Side-chain replacements in a nanobody against an ACAD9/ACADV-like protein

The target was an ACAD9/ACADV-like C-terminal domain-containing protein from a Verrucomicrobiota bacterium, possibly just one domain of it. The site was almost entirely helical, with hydrophobic patches alongside a polar stretch of glutamine, glutamate and asparagine.

Target sequence: MPVQGDQLRGHARQLGHLIRRFNFAVNRALITYREPILDMQLVQERIANAAMDLFASTCVLSRLDGEIQFARRNGDAAAPDHSAANLFLRQSFRRIRGFLAGLTNNDDKSVLATADSCLVEPHS

Starting nanobody: QVQLVESGGGSVQPGESLRLSCQASGRDASINIWAWYRQAPGKQRELVARIFRNGEAKYGDSAWGRFTISRDNTRNTVYLQMTSLNVEDTAVYYCNGFKFTIGRIAIVPFYWGRGTQVTVSS

The two are predicted to dock like this:
């Protein structure tokens, strides 16, 4: 097995794990917050951002897989074009973990209270 | 289940304006968070704008100051008013909708439209 194939499989396992965590964390947040979640924009935004990073990571992983298979078939001489994809995936997975961890454990009340005390009248 | 259909794309010259629409249809087609994304050839899909149920909007760096997102909840429709278009805005524009189910088990939380082409060329 080529080393690049092992990295690909590692990314695929992590992505699968994060998809399952996403489903669990979102369901937990909906149960915890119930109807008030409809007005909790910071929580909603974390859910949306995590979902979009999962989507983008799936696309990058699929592209990386295709590139590796093509290189294997044509006598792989070039190596490092995959470094950017690997970096993106590592950063994306980190962001996803942060977003999911913040659905029920966050400082939103303090952030909103601070923003209210610092509010400036809109220019209207 | 829920379908999102974009419209309003087309070809325009730099400096011109264009208005995109996206309508949700199907069983219980209300959407909590609407967004517009775009994807130019060879690039990743990027956030253009997002709007919440209360009408509060957030914009991506590329859209700030030029584009306006709005929504009509009675028609289950989101709009993107684009002004001062330039060649860099050429892309397929996708609407995206997040729907949160209250109560028991969450349903698949988001939907994509098929996309509408916007082309800006001299």
């Amino acid at each position: 097995m080529p080393v690049q194939g092992d990295q690909l499989r590692g990314h695929a396992r992590q992505l699968g794990h994060l998809i399952r965590r996403f489903n669990f964390a979102v369901n937990r947040a909906l149960i915890t917050y119930r109807e008030p979640i409809l007005d909790m924009q910071l929580v909603q935004e974390r859910i949306a951002n995590a979902a979009m990073d999962l989507f983008a990571s799936t696309c990058v992983l699929s592209r990386l897989d295709g590139e590796i298979q093509f290189a294997r078939r044509n006598g792989d001489a070039a190596a490092p074009d995959h470094s950017a994809a690997n970096l993106f995936l590592r950063q994306s997975f980190r962001r996803i973990r942060g977003f999911l961890a913040g659905l029920t454990n966050n400082d939103d009340k303090s952030v909103l209270a601070t923003a209210d005390s610092c509010l400036v009248e809109p220019h209207s | 289940q829920v379908q999102l259909v974009e419209s309003g794309g087309g070809s325009v010259q730099p400096g011109e304006s264009l208005r995109l629409s996206c309508q949700a249809s199907g069983r219980d087609a209300s959407i909590n968070i609407w967004a517009w994304y775009r994807q130019a050839p060879g690039k990743q899909r990027e956030l253009v704008a997002r709007i919440f149920r209360n009408g509060e909007a957030k914009y991506g760096d590329s859209a700030w100051g030029r584009f306006t997102i709005s929504r009509d909840n009675t028609r289950n429709t989101v709009y993107l008013q684009m002004t001062s278009l330039n060649v860099e805005d050429t892309a397929v524009y996708y609407c995206n909708g997040f729907k949160f189910t209250i109560g028991r088990i969450a349903i698949v939380p988001f939907y994509w439209g098929r996309g509408t082409q916007v082309t800006v060329s001299s």

Every structure here, and every gain or loss in binding, was computed rather than measured. Numbering runs sequentially along each chain and follows no antibody scheme.

At the start, the binder's CDR2 loop faced the target's polar Gln41, Glu45 and Asn49. CDR3 covered hydrophobic target residues including Leu30, Leu38, Ile47 and Ala51, and framework side chains lay against target Met52 and Phe55. Each step altered the binder's running best and was compared with it.

Predicted affinity after changing isoleucine 31 to methionine stood above that of the starting design. Neither side chain at this CDR1 position kept a steady hold on the target, so the contacts did not explain the gain. Met31 was carried forward.

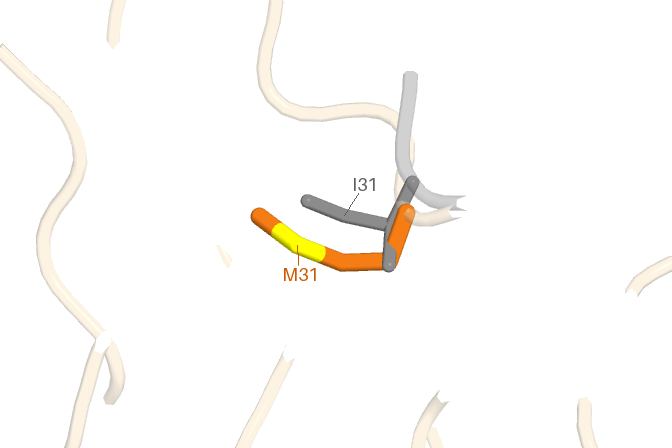
Isoleucine 31 to methionine, with the old side chain gray and the new one orange; target residues, blue in close-ups, were too distant to draw here. Here and below, any dashes link polar atoms that lie close in one sampled model; the text goes by what most predictions agree on, which may be fewer bonds.

The next step changed phenylalanine 52 to asparagine, arginine 53 to tyrosine, isoleucine 107 to histidine and valine 108 to methionine. The predicted outcome for binding was a steep decline. In CDR2, Phe52 had rested on target Gln41, while Arg53 had lain against target Leu38 and formed a salt bridge with Asp39. The two CDR3 residues had made little contact. The variant could not be placed reliably and was dropped. Losing the ring and the charge pair may have hurt, but no replacement could be singled out.

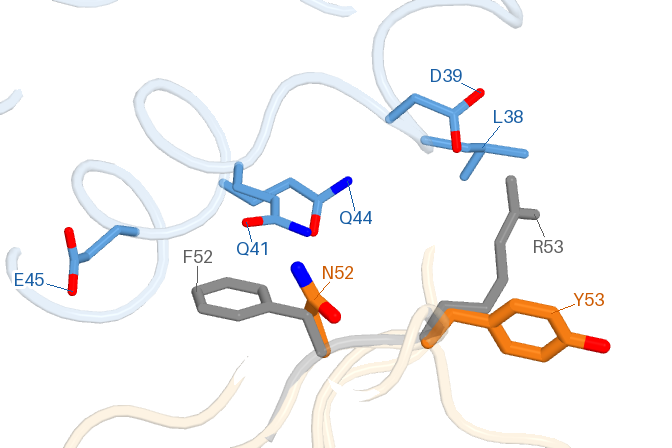
Arginine 53 to tyrosine and phenylalanine 52 to asparagine, overlaid on the earlier pose near target Leu38, Asp39 and Gln41.

Modelled binding, given arginine 53 to serine, lysine 58 to arginine, isoleucine 102 to leucine and isoleucine 107 to glutamate, dropped sharply. The binder's Lys58 had paired with target Glu45, and Ile102 had touched target Arg34, Glu35 and Leu38. Their replacements were conservative, whereas serine removed the charge facing target Asp39 and glutamate added an acid to a hydrophobic loop. With no trustworthy complex, those last two were only suspects, and the set was discarded.

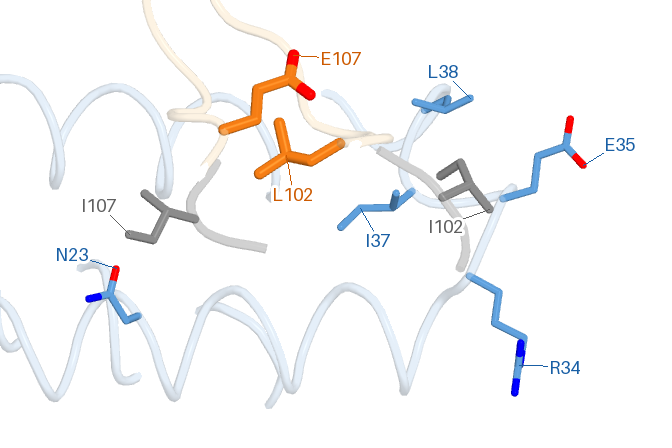
Isoleucine 102 to leucine and isoleucine 107 to glutamate, overlaid on the earlier pose near target Asn23, Arg34, Glu35 and Leu38.

With arginine 50 to isoleucine and arginine 53 to serine, the binder was predicted to hold the target far less firmly. Arg50 in CDR2 had made a salt bridge to target Glu45 and a hydrogen bond to Asn49. No convincing pose emerged, plausibly because both Glu45 and Asp39 on the target lost a positive partner. Both arginines stayed.

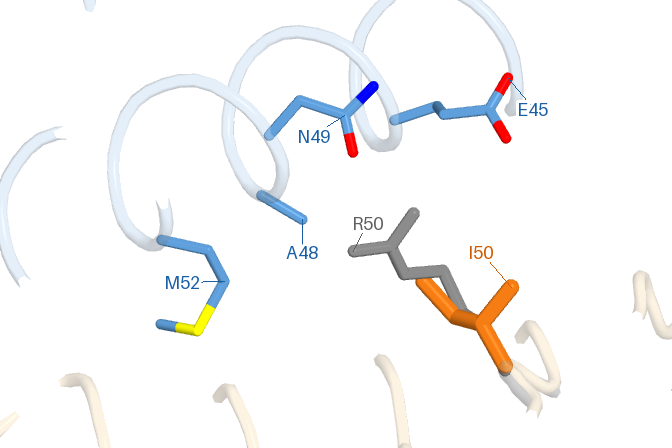
Arginine 50 to isoleucine, overlaid on the earlier pose beside target Glu45, Ala48, Asn49 and Met52.

If I had to sum up the prediction for asparagine 32 to isoleucine in a word, it'd be worse, and by a wide margin. Asn32 in CDR1 had only grazed target Leu38, yet this lone replacement left the binding mode uncertain. So faint a contact could not account for that, though the small polar residue may have supported the loop's shape. Asn32 was retained.

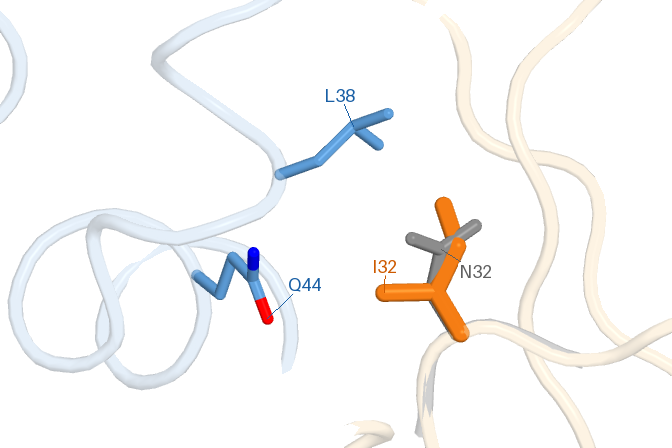
Asparagine 32 to isoleucine, overlaid on the earlier pose with target Leu38 and Gln44.

Computed affinity after isoleucine 33 to alanine, arginine 53 to histidine, asparagine 54 to tyrosine and phenylalanine 100 to methionine stood far below that of the running best. Ile33 had leaned on target Gln44, Asn54 had hydrogen-bonded to target Gln41, and Phe100 had covered target Leu38, Gln44 and Ile47. Counting Arg53, contact residues in all three loops changed at once, probably costing both packing and polar pairing. The variant had no dependable pose and was set aside.

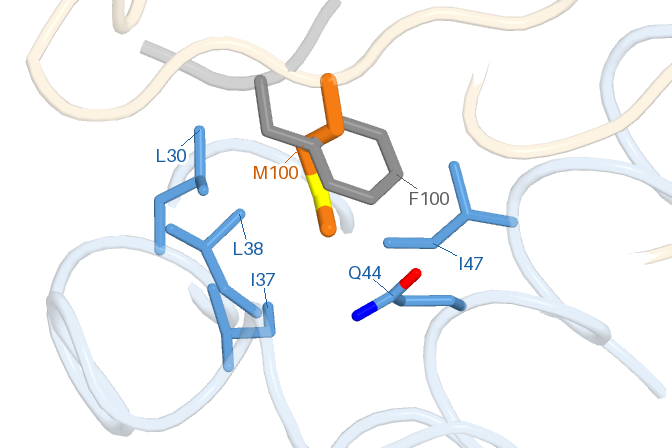
Phenylalanine 100 to methionine among target Leu30, Ile37, Leu38, Gln44 and Ile47.

Another step changed asparagine 54 to serine and alanine 106 to methionine. The predicted outcome for binding was an improvement. Ser54 preserved the hydrogen bond to target Gln41. In CDR3, Met106 kept alanine's backbone hydrogen bond to target Asn27 and also reached the target's Val26, Leu30 and Ile37. Elsewhere, binder Ile102 gained target Leu30 and binder Val108 gained target Ile47, while Arg53 left target Leu38. A long, flexible side chain covering hydrophobic surface seemed the likelier cause, although neither replacement was tested alone. Both were carried forward.

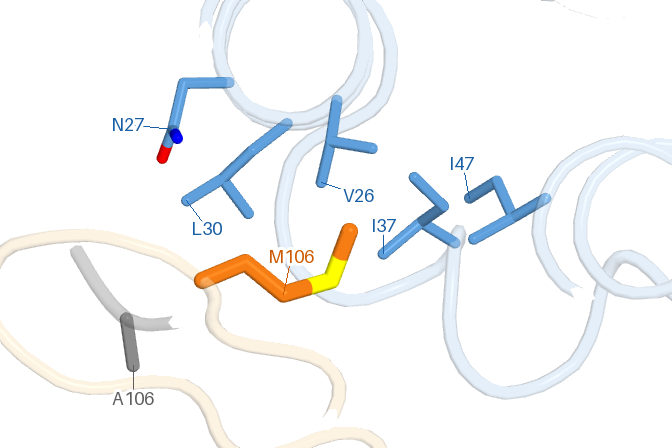
Alanine 106 to methionine, with the old binder overlaid on the new pose near target Val26, Asn27, Leu30 and Ile37.

Expected binding, given alanine 29 to serine, arginine 53 to phenylalanine, methionine 106 to isoleucine and valine 108 to isoleucine, fell a long way. The binder's Ala29 and, by now, Arg53 had no lasting target contact, but Met106 and Val108 both sat on the hydrophobic patch. Branched isoleucine may have lacked methionine's reach, though the complex was too uncertain to show this. Nothing was kept.

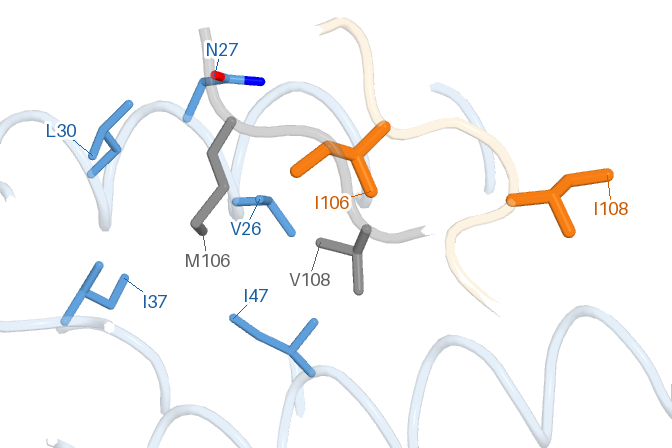
Methionine 106 to isoleucine and valine 108 to isoleucine, overlaid on the earlier pose near target Val26, Leu30, Ile37 and Ile47.

With valine 108 to isoleucine alone, the modelled binder held the target much less firmly. Valine had nestled against target Ile47, whereas isoleucine merely brushed target Val26. Binder Ile102 also lost target Leu30, and Met106 lost target Leu30 and Ile37. One extra carbon apparently unsettled the neighbouring packing, which could also have been enough to explain the previous step. Val108 stayed.

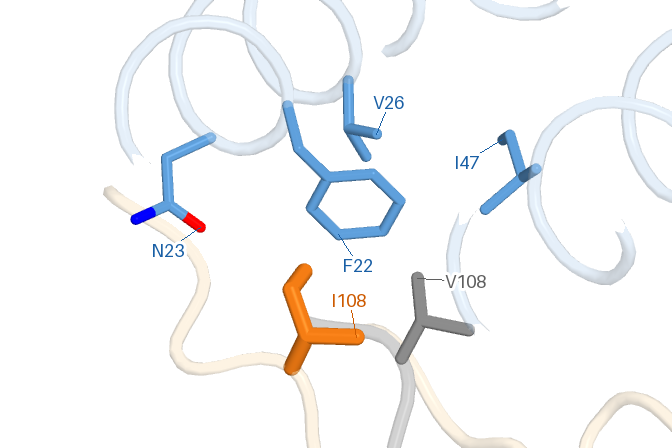
Valine 108 to isoleucine beside target Phe22, Asn23, Val26 and Ile47.

My short verdict on the prediction for serine 54 to leucine and lysine 58 to tyrosine would be much worse. Ser54 had hydrogen-bonded to target Gln41, and Lys58 had formed a salt bridge with target Glu45. Leucine's side chain cannot hydrogen-bond and tyrosine has no positive charge, so either could explain why no credible pose was found. Neither was adopted.

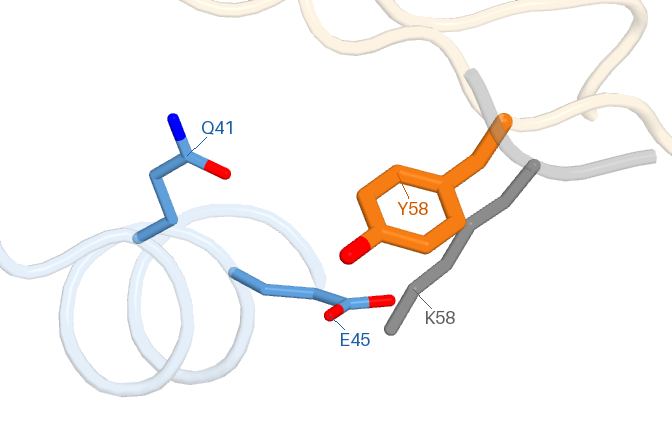
Lysine 58 to tyrosine with target Gln41 and Glu45.

Predicted affinity after glutamate 56 to tyrosine and isoleucine 105 to tyrosine stood far below that of the running best. Glu56 in CDR2 had hydrogen-bonded to target Gln41, and Ile105 in CDR3 had rested on target Asn27. Bulky rings may have fitted poorly at either spot, but there was no reliable structure to check. The pair was dropped.

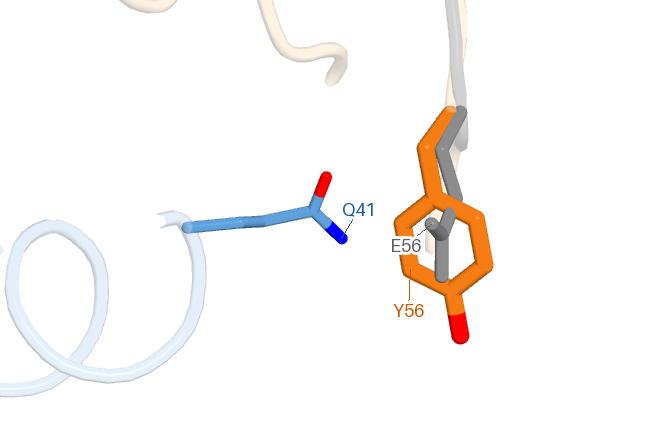
Glutamate 56 to tyrosine, overlaid on the earlier pose next to target Gln41.

The binder then received asparagine 32 to aspartate and isoleucine 105 to leucine. The computed outcome for binding was a large decline. Both replacements preserved size, but one put a charge near target Leu38 and the other shifted a branch point beside target Asn27. The pose was unresolved and neither was kept. Given the earlier isoleucine result, I suspected position 32 needed its neutral amide, although Leu105 could also have been responsible.

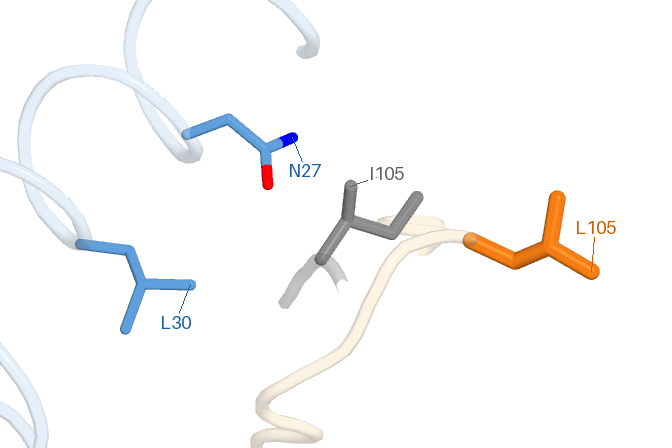
Isoleucine 105 to leucine, overlaid on the earlier pose with target Asn27 and Leu30.

Modelled binding, given serine 54 to asparagine, lysine 58 to arginine, isoleucine 102 to leucine and proline 109 to glutamine, rose. The restored Asn54 still bonded to target Gln41, Arg58 maintained the salt bridge to target Glu45, and Gln109, like proline, made no stable contact. Leu102 added target Ile37 to the Leu30 and Leu38 already covered. Binder Asn32 gained a hydrogen bond to target Gln44, Phe52 settled against that same residue, and Phe100 reached target Leu30. In exchange, Ile105 left target Asn27 and Met106 left target Val26 and Ile37.

The gain seemed to come from a broad resettling, with no replacement isolated, and all four were carried forward. Arg58 and Leu102 had earlier fared badly alongside Ser53 and Glu107, which pointed to those companions, although the rest of the binder had changed too.

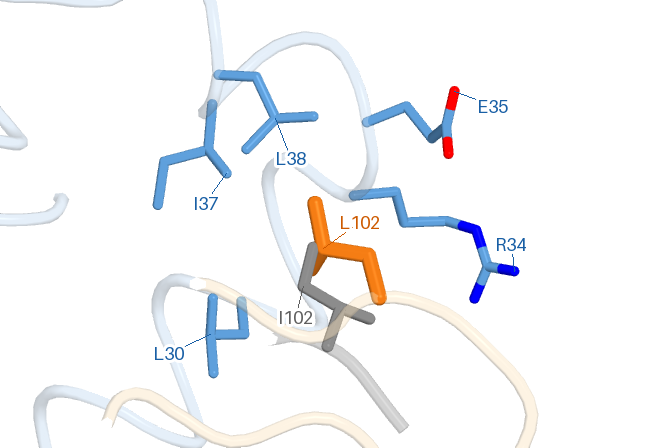
Isoleucine 102 to leucine among target Leu30, Arg34, Glu35, Ile37 and Leu38.

With asparagine 96 to leucine and leucine 102 to phenylalanine, both in CDR3, the binder was expected to hold the target far less firmly. Leu96 sat against target Met52, which asparagine had only skimmed, and Met106 regained target Val26. However, Phe102 missed target Ile37, Phe100 lost target Leu30 and Ile37, and Asn32 lost its bond to target Gln44. The larger ring may have displaced its neighbours, though Leu96 could not be cleared. Both were rejected.

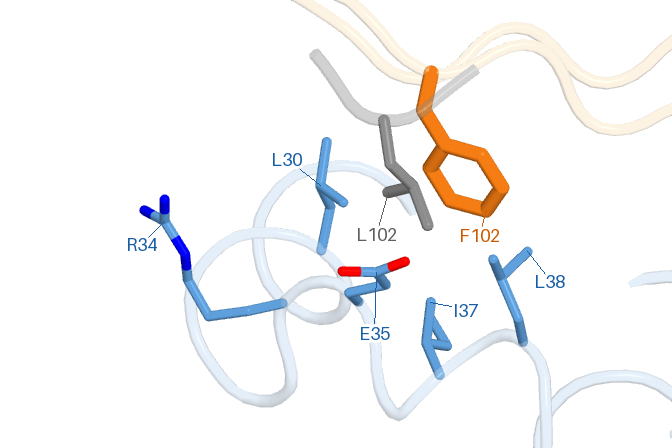
Leucine 102 to phenylalanine among target Leu30, Arg34, Glu35, Ile37 and Leu38.

Summed up briefly, the prediction for arginine 50 to glutamine, asparagine 54 to serine, phenylalanine 98 to tryptophan and phenylalanine 110 to tyrosine was far worse. Ser54 had been tolerated before. Glutamine, however, removed a charge facing target Glu45, and the CDR3 replacements added bulk or a hydroxyl where the phenylalanines had covered target Ala51 and Met52. Any of these might explain the lack of a clear pose. The running best was unchanged.

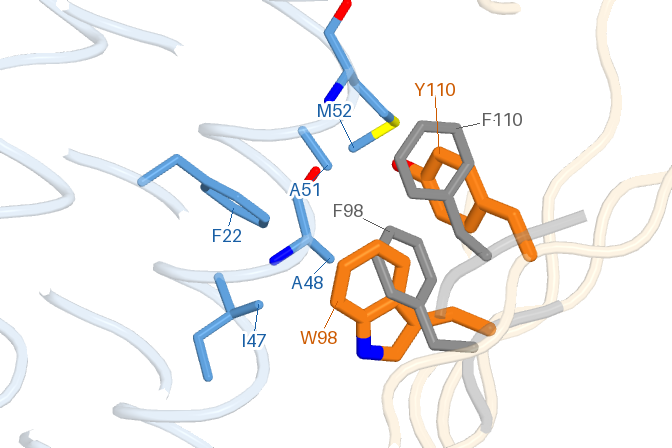
Phenylalanine 98 to tryptophan and phenylalanine 110 to tyrosine near target Ala48, Ala51 and Met52.

Computed affinity after isoleucine 33 to tyrosine, glutamate 56 to asparagine, phenylalanine 98 to arginine and methionine 106 to lysine stood far below that of the running best. Ile33 and Glu56 had engaged target Gln44 and Gln41 respectively. Phe98 had covered target Ala48, Ala51 and Met52, and Met106 had touched target Leu30 and Arg34. Positive charges probably suited those last two spots poorly, but the variant could not be positioned with confidence and was discarded.

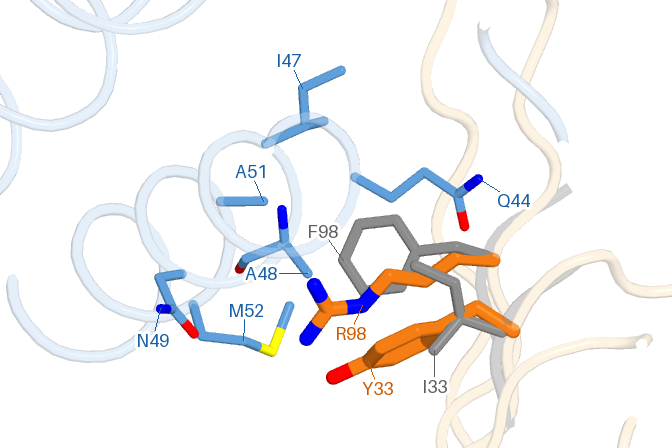
Phenylalanine 98 to arginine and isoleucine 33 to tyrosine, overlaid on the earlier pose near target Gln44, Ala48, Ala51 and Met52.

The best design overall carried Met31, Arg58, Leu102, Met106 and Gln109. Its interface was modelled with confidence, and it was predicted to bind far better than the start.

Final sequence: QVQLVESGGGSVQPGESLRLSCQASGRDASMNIWAWYRQAPGKQRELVARIFRNGEARYGDSAWGRFTISRDNTRNTVYLQMTSLNVEDTAVYYCNGFKFTLGRIMIVQFYWGRGTQVTVSS

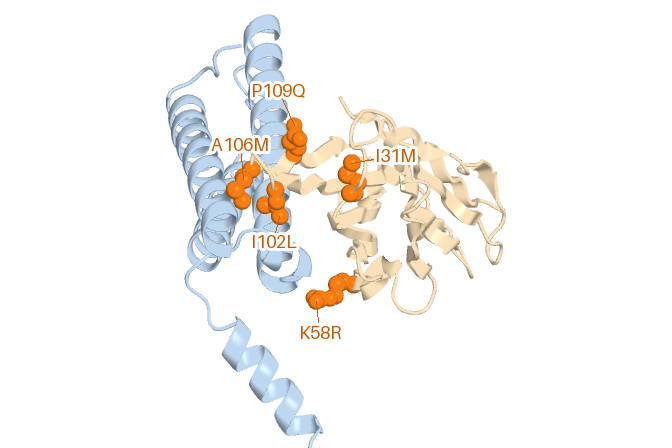
The final complex, with the target pale blue, the binder pale orange and side chains that differ from the start as orange spheres.

On the polar side of this site, the predictions favored positive side chains at binder positions 50 and 58 for target Glu45, with Arg50 also bonding to target Asn49. Target Gln41 was served by Phe52, Glu56 and a small hydrogen-bonding residue at 54, and target Gln44 by Asn32, Ile33 and Phe52.

On the hydrophobic side, they favored closely fitted nonpolar residues: the binder's Phe100, Leu102, Met106 and Val108 over target Val26, Leu30, Ile37, Leu38 and Ile47, and its Phe98 and Phe110 over target Ala51 and Met52. Framework Tyr37, Arg45 and Trp112 covered target Met52 and Phe55 but were never varied. The clearest things to avoid were isoleucine at binder position 32 or 108. Less certainly, because the replacements came in groups, the predictions also disfavored removing CDR2's positive charges, including Arg53, and adding charge or larger rings to CDR3's packing face.